The target is an Armadillo-like helical protein from Mesangiospermae, possibly a single domain of it.

Target sequence: MVDLATQLNEMKTLLLSCVNSNSKSEKSNLYSTLLQLQEHSVSDEKILKMMADSCHALLELMVGDVSDDDEEIAAQALKCMGFMIYHPSIVACISGT

Starting minibinder sequence: SRELKRALILSVLQAARKFNQEEGVSTRAIKKIYKVYDLIRKDAATIEELISMLRKLRSELPEGLVEAKEKVQEVISILENN

Predicted structure:
């Protein structure tokens, strides 16, 4: 029964925290939150817009983390990236089309 | 140019998407295509360096992964036509 607006705000808060620190627990929480949002519904316009608005920051973080020595963090980042680039609207936003 | 960079980013992400869909593509290969994406985004590699990385990546893919190899070749073609 978690409100979508609350989950999206939590994602933004975790993203800012991860950019400012290298906490493994915060990265794990961020990636878990992203996977829940992506699995819930990517046809939801609010979710797609929120992810598009944050896509560059998210990709910057994830691209670094796919090579992390912590195999759990790297696996989470790989999963999140795969879900993110699956959607043509997100890819178009990243490429500027 | 701006238009070239947009075309490259679109093409490399399409290759990465194909890599994620194909069962025969290793995690190592997926990490390599994401590295190429990052280098393009940051303007951190020359055209020659990117072509070299992509040719090696293409050669490392199993021969049966025709579509994945084709997507990598598409990125190479954009770079070669700069």
């Amino acid at each position: 029964m978690v409100d979508l607006a609350t989950q999206l705000n939590e994602m933004k808060t975790l993203l800012l925290s991860c950019v400012n620190s290298n906490s493994k627990s915060e990265k794990s929480n961020l990636y878990s939150t992203l996977l829940q949002l992506q699995e819930h519904s990517v046809s939801d316009e609010k979710i797609l817009k929120m992810m598009a608005d944050s896509c560059h920051a998210l990709l910057e973080l994830m691209v670094g983390d796919v090579s992390d020595d912590d195999e759990e963090i790297a696996a989470q980042a790989l999963k999140c990236m795969g879900f993110m680039i699956y959607h043509p609207s997100i890819v178009a936003c990243i490429s500027g089309t | 140019s701006r238009e070239l960079k947009r075309a490259l980013i679109l093409s490399v992400l399409q290759a990465a998407r194909k890599f994620n869909q194909e069962e025969g593509v290793s995690t190592r290969a997926i990490k390599k295509i994401y590295k190429v994406y990052d280098l393009i985004r940051k303007d951190a590699a020359t055209i020659e360096e990117l072509i070299s990385m992509l040719r090696k990546l293409r050669s490392e893919l199993p021969e049966g992964l025709v579509e994945a190899k084709e997507k990598v070749q598409e990125v190479i073609s954009i770079l070669e036509n700069n």

Nothing was measured in a laboratory: every structure and every effect described here is a computed prediction.

For the L10->H variant, the interface with the target was predicted to bind better. In the binder's first helix, L10 had only grazed the target's V91 and S95, whereas histidine packed against S95 and T97. A polar ring plausibly suited these hydroxyl-bearing residues better than leucine did. Binder R17 also gained hydrogen bonds to the backbone of target I85 and Y86. This variant became the parent sequence.

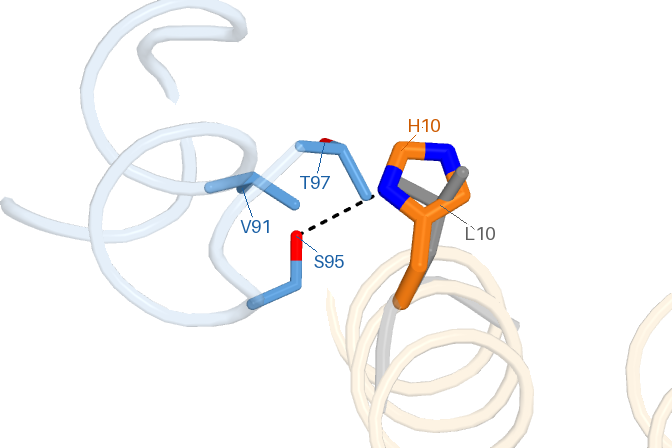
L10->H beside target V91, S95 and T97, with the old side chain gray, the new one orange and the target's residues blue. Dashes in these pictures mark polar contacts in a single prediction; some don't hold up in repeat predictions, and the text doesn't count them.

The binder was next altered by I9->F, and its predicted grip was loosened greatly. I9, in the first helix, had rested against target S95. Phenylalanine made only glancing contact with S95 and T97, and neighbouring H10 lost its packing on T97. The rigid ring may have fitted poorly where the compact, branched side chain had sat.

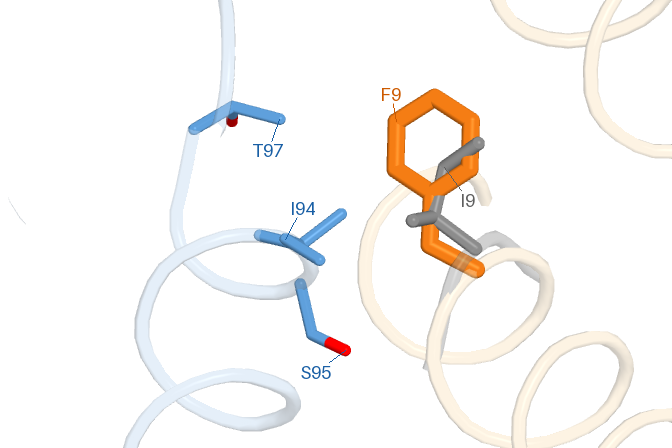
I9->F beside target I94, S95 and T97.

The change R17->F was a heavy loser for predicted binding. Phenylalanine, farther along the first helix, packed on target I85 and Y86, but its side chain could not donate the hydrogen bonds that arginine had made to their backbone. Binder R6 gained contact with target S95 and G96, while H10 lost T97. The extra packing apparently did not replace the polar anchor.

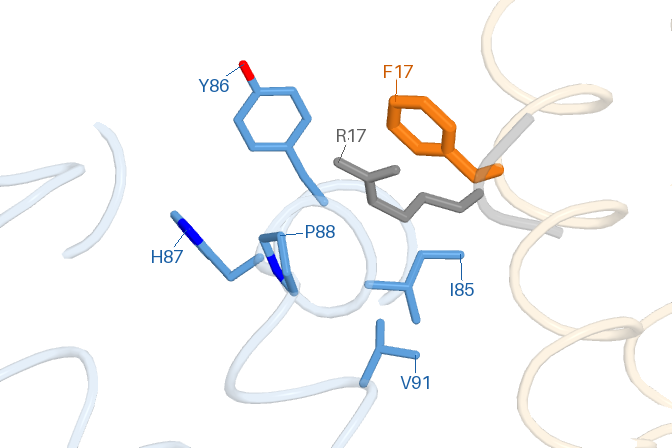
R17->F beside target residues I85 to P88 and V91.

If R41->Y were made, the prediction ran, binding would be severely compromised. R41, in the second helix, had formed a salt bridge with target E60. Uncharged tyrosine lay against target H56 instead, and binder H10 lost its contact with T97. Either the missing charge or the added ring could have been responsible.

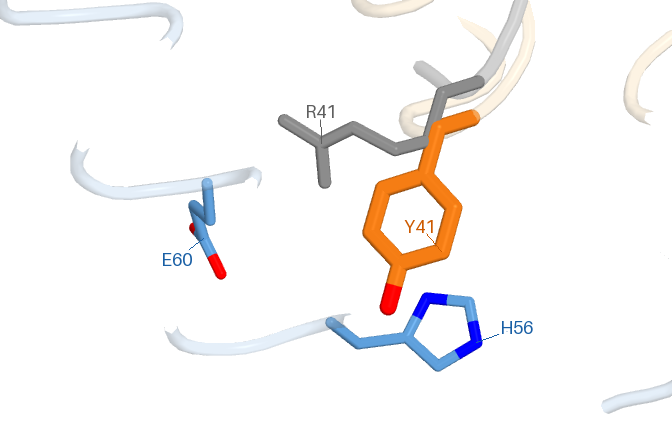
R41->Y beside target H56 and E60.

For A16->K, the computed verdict was much weaker binding than the parent sequence. A16, in the first helix, had lightly touched target I85. With lysine there, no reliable bound arrangement emerged, so its contacts could not be read. A long, charged side chain probably found neither room nor a partner beside that hydrophobic residue.

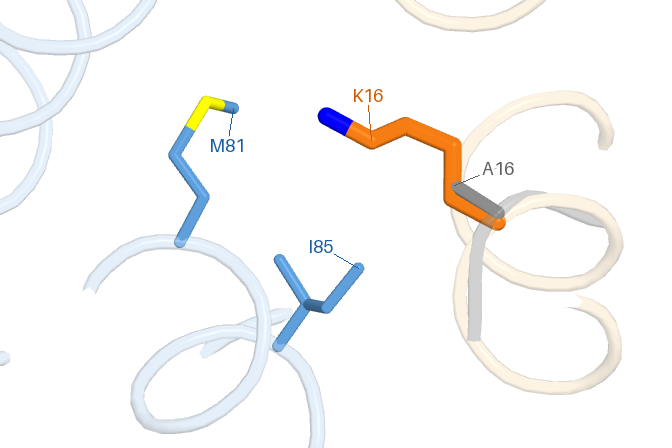
A16->K, laid onto the parent's pose, beside target M81 and I85.

With R41->Q, predicted binding held about steady, and the parent sequence was retained. Glutamine gave up the salt bridge to target E60 and merely brushed H56 and I94. The bridge thus seemed dispensable in this parent, suggesting that tyrosine's poor showing had involved its bulk or shape and not just the loss of charge.

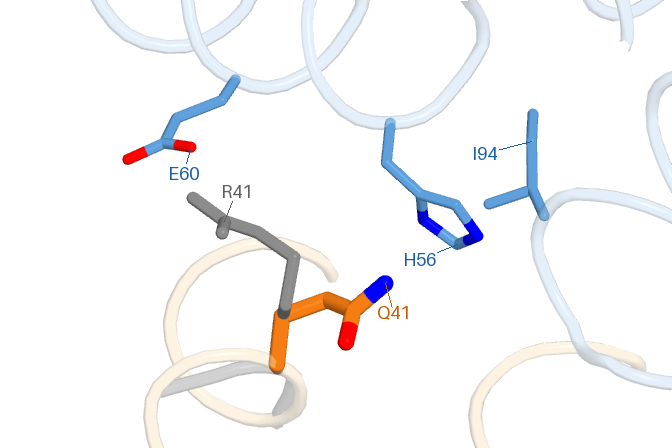
R41->Q beside target H56, E60 and I94.

The R17->I variant was predicted to bind the target far worse. Isoleucine preserved the packing on target I85 but lost the backbone hydrogen bonds to I85 and Y86, and binder H10 again came away from T97. As with phenylalanine, hydrophobic contact alone appeared insufficient here.

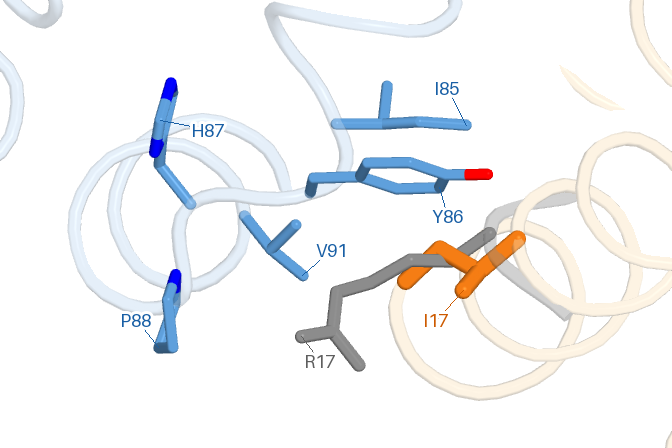
R17->I beside target residues I85 to P88 and V91.

The change L13->W loosened the modelled grip drastically. L13, in the middle of the first helix, had packed against target V91 and I94, an aliphatic side chain on an aliphatic patch. The tryptophan variant could not be placed on the target with confidence. Its large indole may have been more than the patch could accommodate.

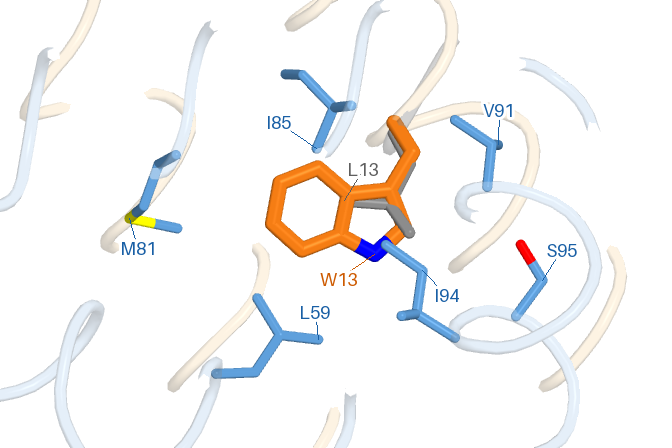
L13->W beside target L59, M81, I85, V91, I94 and S95.

On the predictions, Y34->M counted as a large loss for binding. From the second helix, Y34 had lain across target L78, M81 and I85. Methionine left the complex without a dependable pose. Although hydrophobic, its thin, flexible chain presumably could not cover this surface as a broad ring had.

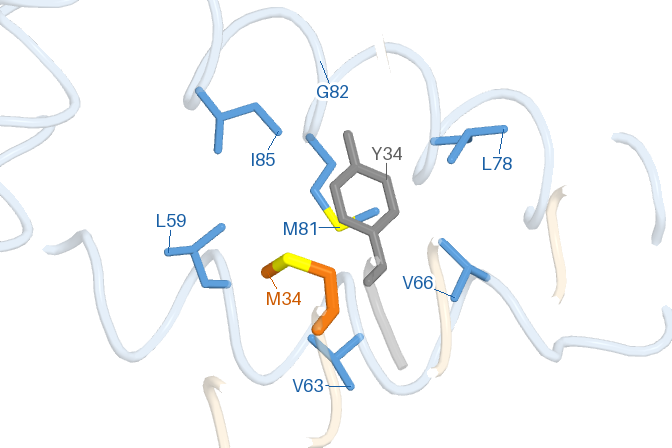
Y34->M beside target L59, V63, V66, L78, M81, G82 and I85.

Making Y34->F was also expected to compromise binding badly. Phenylalanine packed on the same target residues as tyrosine, L78, M81 and I85, so the contacts did not explain the result. Removing the hydroxyl took away some reach and some polarity, and either might have mattered.

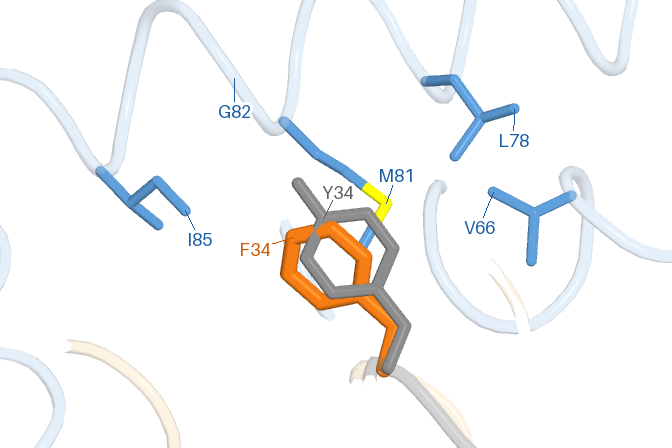
Y34->F beside target V66, L78, M81, G82 and I85.

For R17->E, binding was computed to be weaker than that of the parent sequence. Glutamate still packed on target I85, but a carboxylate cannot donate hydrogen bonds to backbone carbonyls, and those to I85 and Y86 disappeared. Binder R6 gained a hydrogen bond to the backbone of target G96, while H10 lost T97. The decline was less severe than with phenylalanine or isoleucine, yet all three pointed to the value of arginine's donor groups.

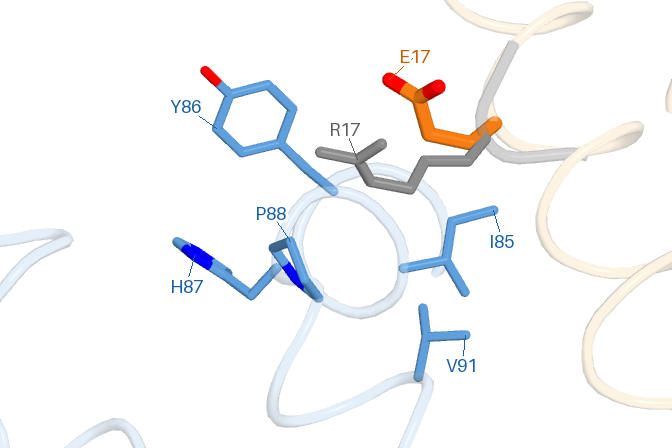
R17->E beside target residues I85 to P88 and V91.

With M53->E, predicted binding improved. Position 53 lay in the binder's third helix, and neither methionine nor glutamate kept any steady contact with the target. The interface therefore offered no direct explanation, although an effect on the binder's own fold or charge was conceivable. The change joined H10 in the parent sequence.

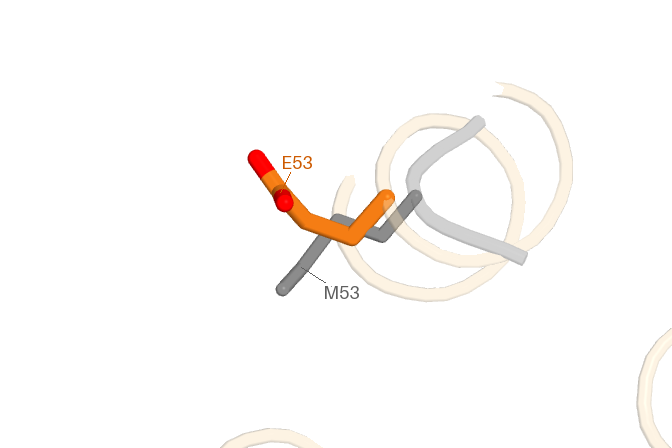
M53->E, with no target residue near enough to be drawn.

For the T27->M variant, the modelled interface bound far worse. T27, in the second helix, had scarcely reached target L78, and methionine packed against it properly. Elsewhere, however, binder R17 lost its hydrogen bond to the backbone of target I85, and Y34 lost a contact it made with V66 in this parent. The longer side chain may have gained its own contact by nudging the binder out of position.

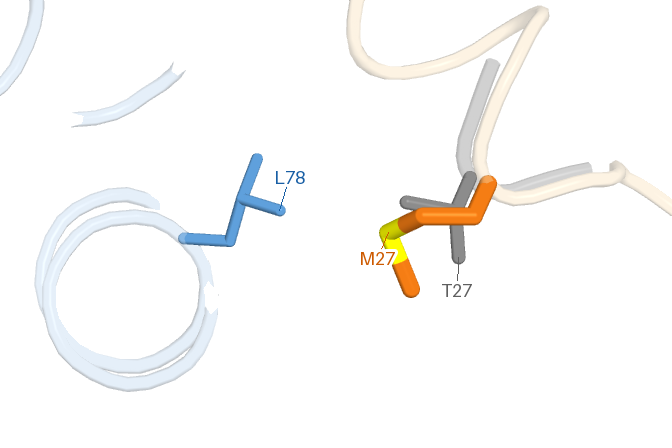
T27->M beside target L78.

The binder was altered once more by R41->Q, now alongside E53, and its predicted grip was loosened sharply. The salt bridge to target E60 again vanished, leaving glutamine just touching H56. Binder I9 gained packing on target I94 and K31 on V66, while Y34 lost V66. These shifts did not clearly explain why a previously neutral change had become costly, but the contrast showed that tolerance in one parent need not carry over to another.

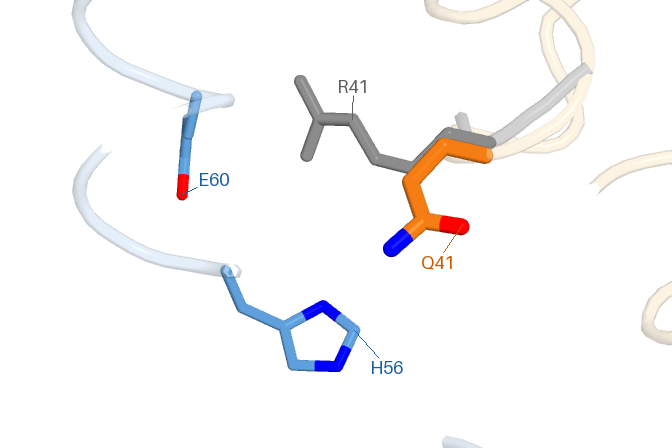
R41->Q beside target H56 and E60.

The change I30->A came out a loser for predicted binding. In the second helix, isoleucine and alanine alike only skimmed target L78, and binder K31 even gained packing on V66. Target contacts thus gave little reason for the decline. Isoleucine may instead have helped support the binder's own helices.

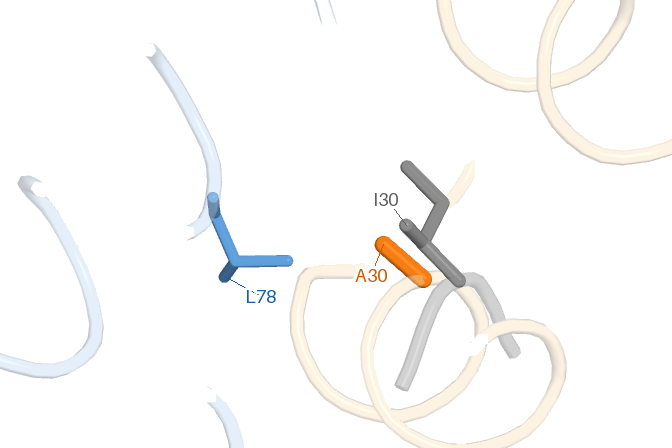
I30->A beside target L78.

If Y34->W were made, binding was expected to improve. Tyrosine had packed on target V66, L78, M81 and I85. Tryptophan kept M81 and I85 and reached L59 in place of the other two. Binder K31 picked up V66, and H10 gained a hydrogen bond to target T97. Taken with the methionine and phenylalanine variants, this suggested a preference for a large aromatic side chain, perhaps one bearing a polar group. W34 was carried into the parent sequence.

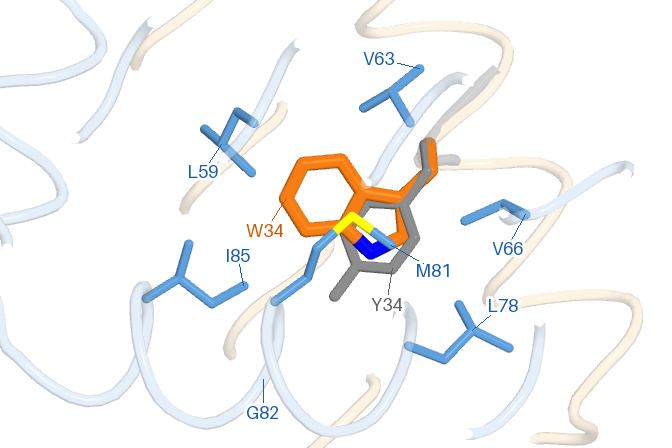
Y34->W beside target L59, V63, V66, L78, M81, G82 and I85.

For T27->M, repeated with W34 in place, the computed verdict was binding far below that of the parent sequence. Methionine again turned a faint touch on target L78 into real packing, but binder H10 lost its hydrogen bond to T97. In both parents, the local gain came with the loss of a hydrogen bond elsewhere, consistent with a small shift of the whole binder.

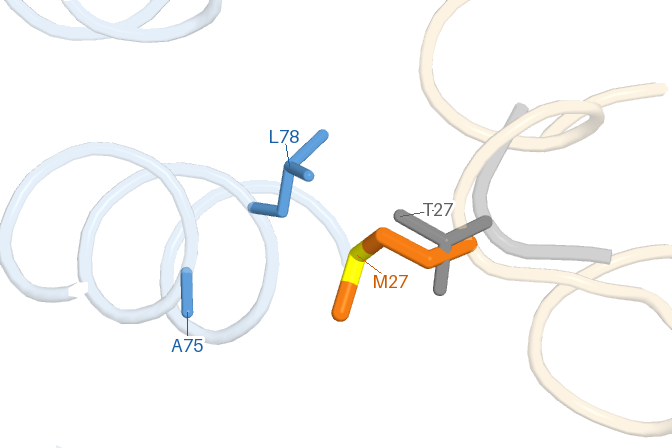
T27->M beside target A75 and L78.

With L13->E, predicted binding weakened greatly. Leucine had packed on target V91 and I94, and the glutamate variant yielded no trustworthy pose. Burying a charge against those nonpolar residues would probably be costly. Together with the tryptophan variant, this suggested that the position needed both hydrophobicity and moderate size.

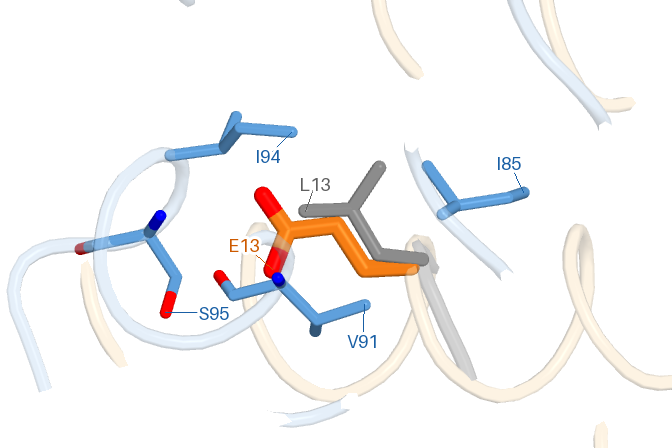
L13->E, laid onto the parent's pose, beside target I85, V91, I94 and S95.

The best design carried L10->H, M53->E and Y34->W. It was predicted to bind far better than the starting design, through a confidently modelled interface.

Final sequence: SRELKRALIHSVLQAARKFNQEEGVSTRAIKKIWKVYDLIRKDAATIEELISELRKLRSELPEGLVEAKEKVQEVISILENN

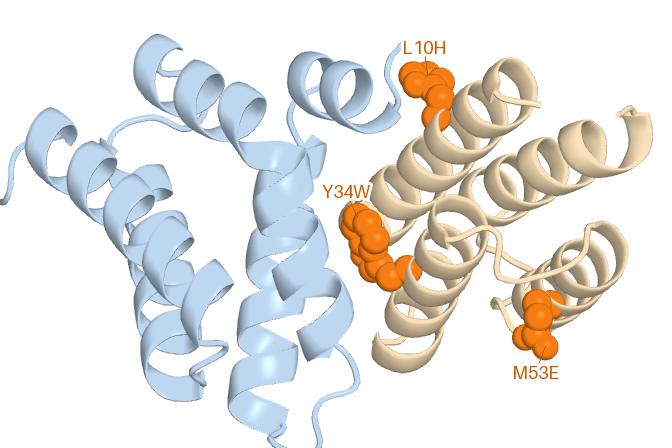
The final complex, with the target pale blue, the binder pale orange and the side chains that differ from the start as orange spheres.

For this target, the predictions favored a hydrophobic centre with hydrogen bonds at its edges. At the centre, they favored tryptophan at binder position 34, against target L59, M81 and I85, and leucine at 13, against V91 and I94. At the edges, they favored histidine at 10, hydrogen bonded in the final model to target S95 and T97, and arginine at 17, bonded to the backbone of I85 and Y86. Binder I9 on target S95, K31 on V66 and L78, Y37 on V63 and I94, and D38 on V63 completed the interface, although the last three were never varied. Glutamate at 53, isoleucine at 30 and arginine at 41 were also preferred, even though none was among the final model's main contacts.

The predictions disfavored a bulky ring at binder position 9 or 13, an acidic group at 13, a long side chain at 16 or 27, and methionine or phenylalanine at 34. They also disfavored trading the hydrogen bond donors of R17 for a hydrophobic or acidic side chain. New packing did not by itself improve predicted binding, and where it came at the expense of an existing hydrogen bond, the variant fared worse.